# Substitutions in a minibinder against a HicB family antitoxin

The target is a toxin-antitoxin system HicB family antitoxin from Pseudomonadota.

Target sequence: MKAGRPSANGKEFTLEQLTNPEQEINKRVNIEIPVSMHSAFKALAAKRNSTIKDELQKLIELELAKEM

Starting binder: SEQDRLEDELISLLAQLNAMRGEFARYLARAGFRVLLDLIRGRVREARRGVRDVLRRFALVGEYAKGARSRRIGRRGFRALRRLYRIFRRKAAQ

Predicted structure:
Amino acid sequence: MKAGRPSANGKEFTLEQLTNPEQEINKRVNIEIPVSMHSAFKALAAKRNSTIKDELQKLIELELAKEM
Amino acid sequence: SEQDRLEDELISLLAQLNAMRGEFARYLARAGFRVLLDLIRGRVREARRGVRDVLRRFALVGEYAKGARSRRIGRRGFRALRRLYRIFRRKAAQ
């Protein structure tokens, strides 16, 4: 039994969080990648004094910026 | 004052972003308004991470966005926020 809350279900958030435009609601993204890719990306994040989560978010933001 | 002028310019750029079609532009605008408010309220330390993140996003938009208008907003927003942050940091150190 995992703590995997459905990412599409935001009903667990308080009404204040959902109605406050300054609050960003996070959604969990689960992916599976080859072990060698995961190891390389983790090492890259560590070299940057960062985390896989933060480095992945930066890449997502780059792609979104390109579409502006 | 220089601070007032930079605040007005940044607010205008953020309003333009918020009016654009697309969730990333609105996300950037809201993050930008949040950090500006924190700075004006004297919460310079609390704003540090947010300012860094918004500067990075402005830089990405300024360099990589498809639209010339978007790139201009990104470059101008980066310069305005960076300079504002320096002003607020200097005041907080006094």

Every structure and effect on binding here is a computed prediction, presumably a sensible guess, and none has been measured.

## 1. M20V

What does M20V do in a binder loop? The mutant underperforms the start in silico. M20 only grazes target M68, and the valine version cannot be placed reliably, so the contacts explain little.

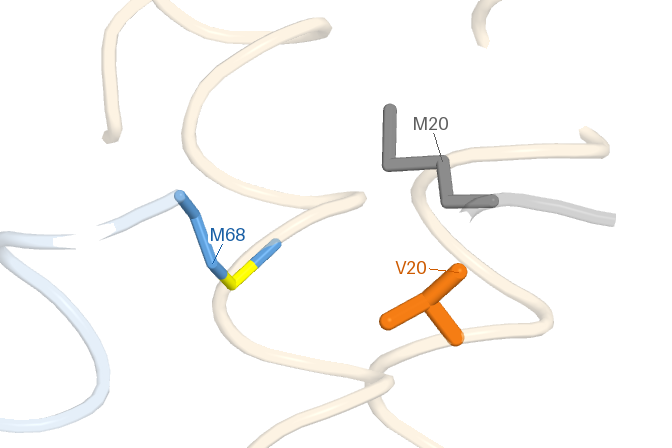
M20V overlaid on the earlier pose, with the old side chain gray, the new one orange and target M68 blue. The close-ups each come from a single predicted structure, whose polar contacts are dashed; the discussion ignores those that don't recur across predictions.

## 2. R56Y+V61Y+G67I

How does R56Y+V61Y+G67I fare, in helix 3 and the following loop? It is a far poorer predicted binder. Originally, R56 lies against the like-charged target K58, V61 touches target M68, and G67 forms a backbone hydrogen bond with M68. No dependable pose remains; crowding near M68 is plausible, but no single substitution can be blamed.

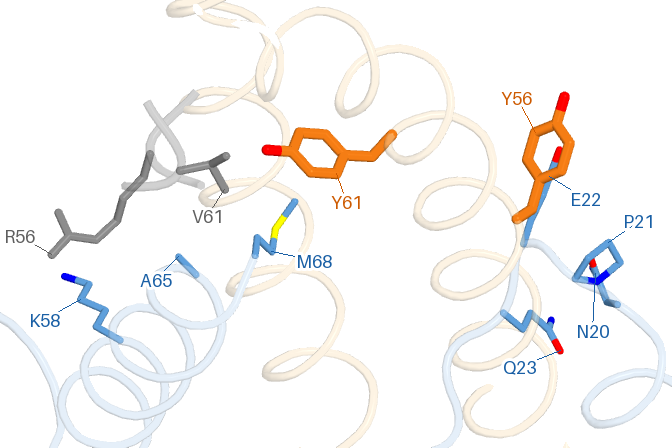
R56Y and V61Y on the earlier pose, with target residues including K58, A65 and M68.

## 3. R30I

What about R30I in helix 2? It is predicted to bind far more weakly. R30 has no consistent partner in the starting complex, and the mutant's placement is uncertain, leaving the loss unexplained.

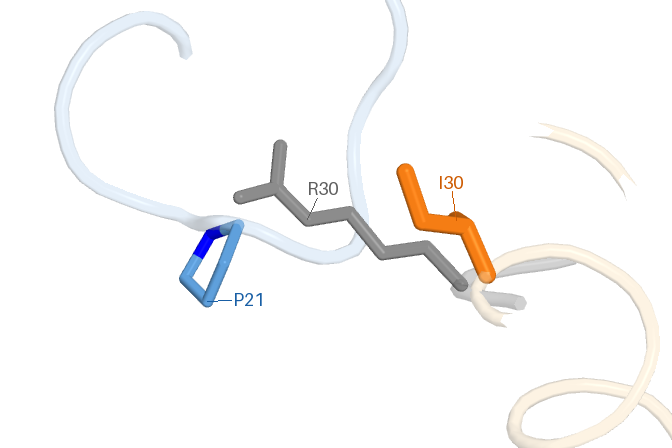
R30I on the earlier pose, with target P21.

## 4. L60S+Y64F+K66R

Where does L60S+Y64F+K66R rank? It greatly underperforms in silico, so the start remains the best design so far. In helix 3, L60 rests on target E61 and L62, and Y64 on L62, while loop residue K66 pairs with target E67. The mutant has no clear pose. Serine may sacrifice nonpolar packing, though the three effects cannot be separated.

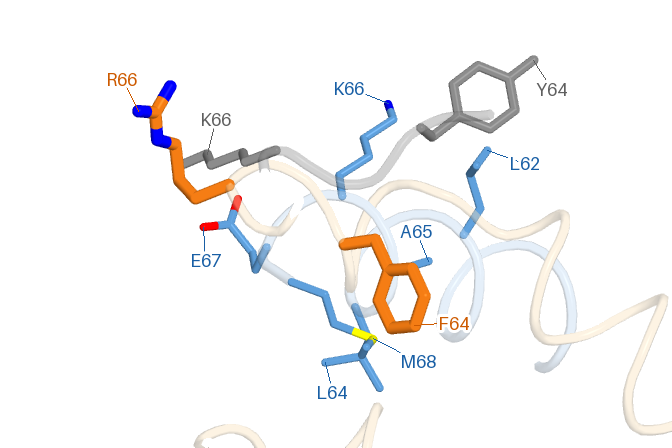
K66R and Y64F on the earlier pose, with target residues including L62 and E67.

## 5. A31K

What follows from A31K in helix 2? This mutant outperforms the start in silico and is carried forward. A31 has no regular contact, and K31 only brushes target E24. However, the pose shifts: binder E7 and D8 form salt bridges with target K11, and binder I11 packs against it. The gain may come from these distant contacts.

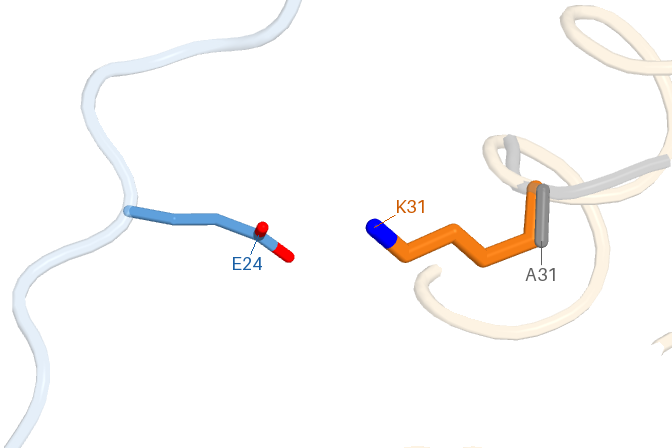
A31K near target E24, with the old binder overlaid on the new pose.

## 6. K66M

How does K66M compare with the A31K design? It is predicted to bind much more weakly. Binder K66 makes backbone hydrogen bonds with target K66 and M68, and a salt bridge with E67. Methionine yields no trustworthy pose, possibly because the charge helps hold this loop in place.

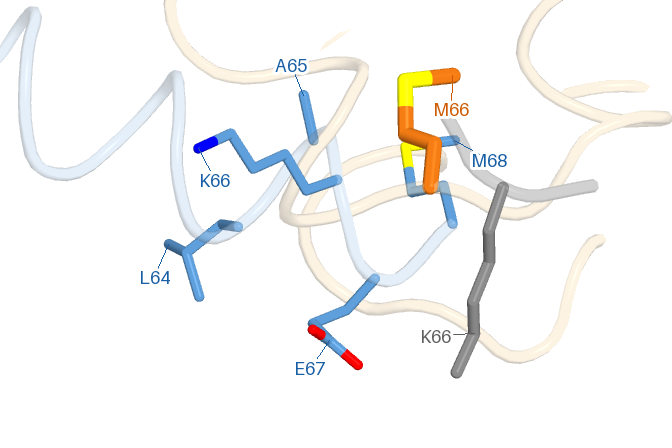
K66M on the earlier pose, with target L64 through M68.

## 7. F24R

What happens with F24R in helix 2? The result is a far poorer predicted binder. F24 nestles against target E61, L64, A65 and M68. The mutant cannot be placed with confidence, and arginine's charge probably suits this largely nonpolar patch badly.

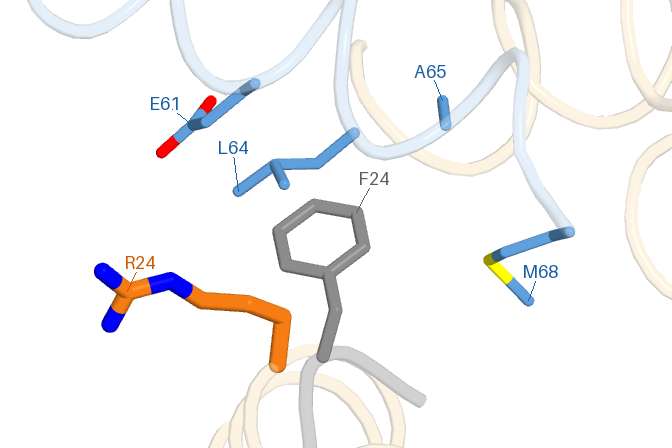
F24R on the earlier pose, with target E61, L64, A65 and M68.

## 8. Y64I

And Y64I, in helix 3? It underperforms badly in silico. Y64 leans on target L62, whereas isoleucine leaves the pose unresolved. A shorter, branched side chain may be unable to reproduce the ring's packing.

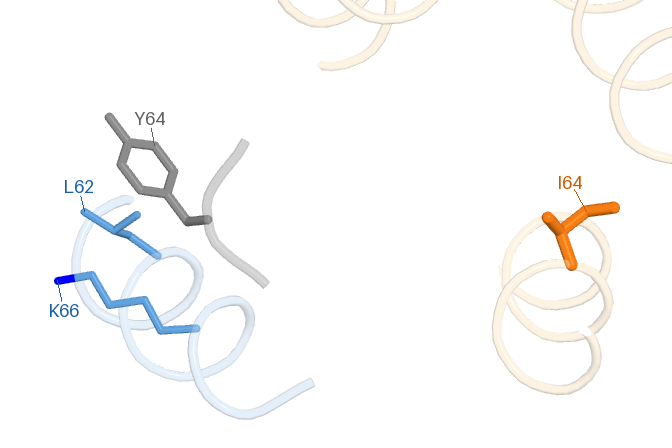
Y64I on the earlier pose, with target L62 and K66.

## 9. I40V

What does removing one carbon with I40V do? Predicted binding becomes far weaker. From helix 2, I40 reaches target K11. Valine may fall short, although without a reliable pose that remains a guess.

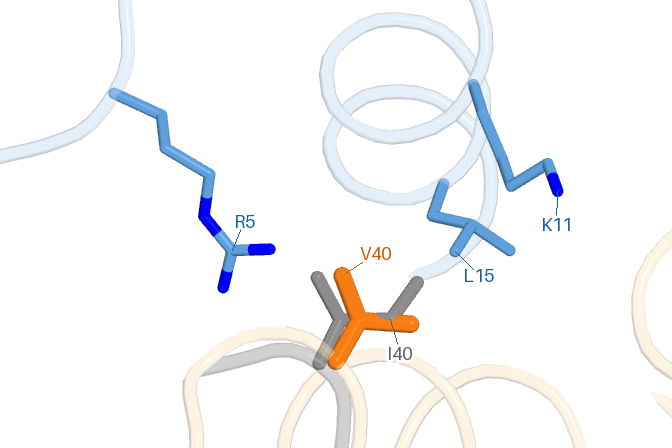
I40V on the earlier pose, with target R5, K11 and L15.

## 10. F33W

How does helix 2 respond to F33W? The mutant is a much poorer predicted binder. F33 sits against target L15 and L18; tryptophan meets T19 instead, and binder D4 and E7 lose their salt bridges to target K11. The larger ring may disturb how the helices fit together.

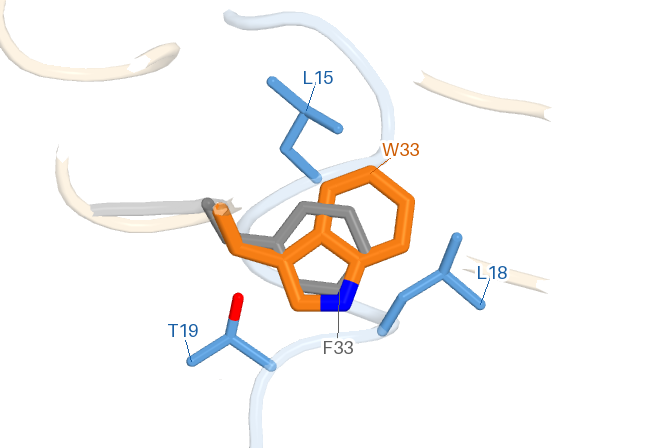
F33W with target L15, L18 and T19.

## 11. F33A

What about F33A at the same position? It is predicted to bind more tightly and becomes the best design so far. Alanine still touches target L18, while binder N18 gains contact with L18 and binder I40 with target E12. Together with F33W, this suggests that less bulk lets neighboring residues settle against the target.

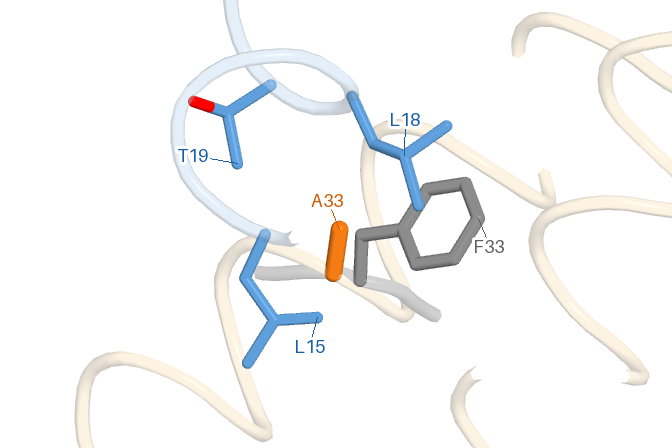
F33A with target L15, L18 and T19.

## 12. G22N

What comes of G22N in the loop before helix 2? It underperforms by a wide margin in silico. G22 has no steady partner, and the mutant has no convincing pose, so contacts offer no explanation.

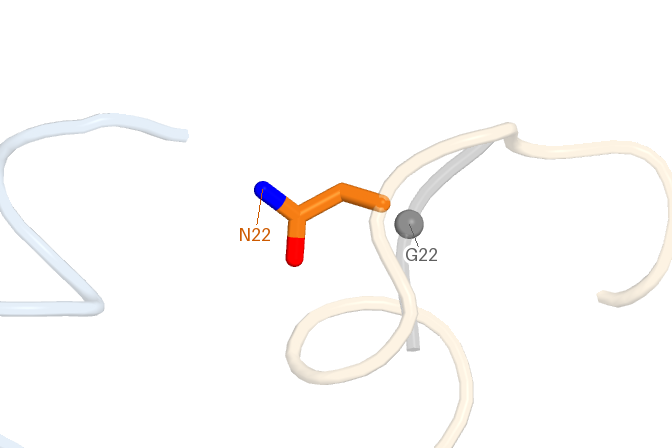
G22N, with no target residue near enough to draw.

## 13. R57Q

How does R57Q in helix 3 fare? Predicted binding is about the same, and the substitution is not kept. A hydrogen bond replaces the salt bridge to target E61, and packing there persists, suggesting the charge is dispensable. Elsewhere, binder V61 gains contact with target A65, while K31 loses a salt bridge it has by now formed with target E24.

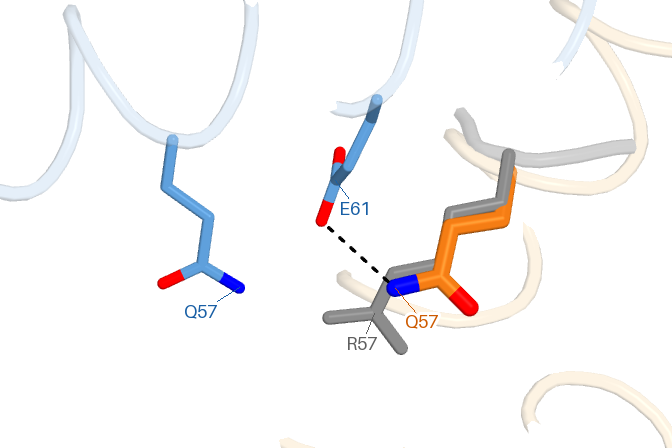
R57Q with target Q57 and E61.

## 14. G22N+G67S+F88Y

What does G22N+G67S+F88Y give? It is a better predicted binder, and all three substitutions are kept. Unlike glycine, N22 hydrogen-bonds to the backbone of target L64 and touches M68. S67 preserves the backbone bond to M68, and position 88 in helix 4 still has no stable contact. Binder A25 gains contact with M68 as F24 loses it, and Y27 hydrogen-bonds to target Q57.

Since G22N alone fares so poorly, its effect apparently depends on its companions, and none can take sole credit.

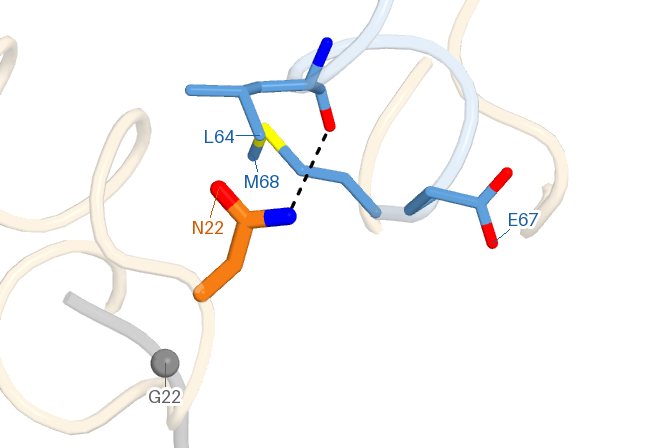
G22N with target L64, E67 and M68.

## 15. N22D+R34G+R57M

Where does N22D+R34G+R57M land? It roughly ties in silico and is not carried forward. D22 loses the bond to target L64 and only skims E67 and M68. In helix 2, G34 retains little of arginine's contact with target T19, while M57 packs against target E61 without a salt bridge. Binder Y27 loses its hydrogen bond, but added packing of F24 on target M68 and V61 on target A65 may compensate.

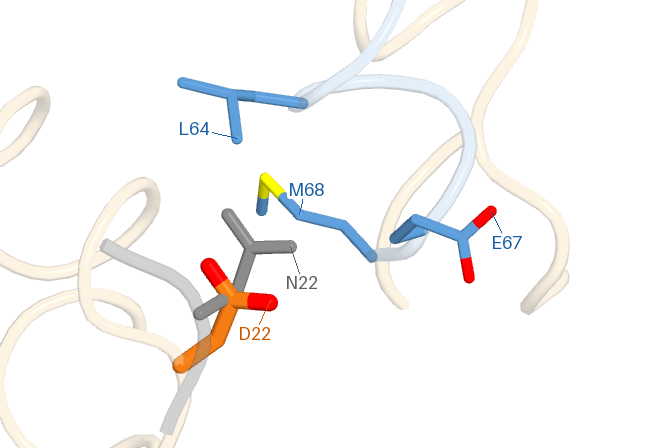
N22D with target L64, E67 and M68.

## 16. F24R

What does F24R do in this later background? It is again predicted to bind far more weakly. F24 contacts target E61, L64 and A65, but arginine keeps only L64. Binder N22 also loses its hold on L64 and M68, and Y27 its bond to target Q57, suggesting that the ring helps position its neighbors.

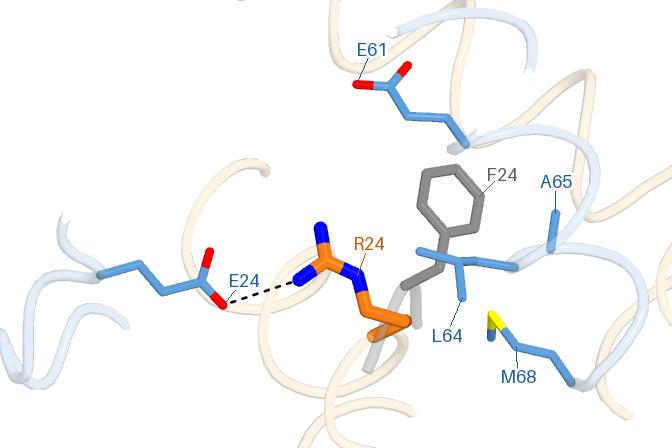
F24R with target E24, E61, L64, A65 and M68.

## What this target wants from a binder

The best design overall, A31K+F33A+G22N+G67S+F88Y, is a far better predicted binder than the start, with a confidently modelled interface.

Final binder: SEQDRLEDELISLLAQLNAMRNEFARYLARKGARVLLDLIRGRVREARRGVRDVLRRFALVGEYAKSARSRRIGRRGFRALRRLYRIYRRKAAQ

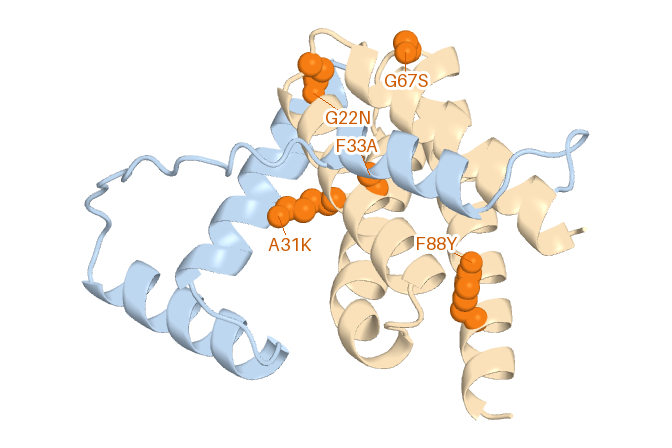
The final complex, with the target pale blue, the binder pale orange and side chains that differ from the start as orange spheres.

The predictions favor a binder that engages two target regions. Along target E61 to M68, they favor aromatic rings at binder positions 24 and 64, lysine at 66 opposite target E67, and probably a nonpolar side chain at 60. Backbone hydrogen bonds from binder positions 66 and 67 hold the target's end. Position 57 tolerates losing its charge, while N22 is favored only in combination with S67 and Y88 among the mutants tried.

Along target K11 to E24, they favor a small residue at binder position 33, isoleucine at 40, arginine at 30 and lysine at 31. In the final model, R30 and K31 pair with target E24, R41 with target E12 and E16, and the acidic D4, E7 and D8 with target K11.

The predictions disfavor arginine at binder position 24, tryptophan at 33, valine at 40, isoleucine at 30 or 64, methionine at 66, and the combined bulky substitutions at 56, 61 and 67.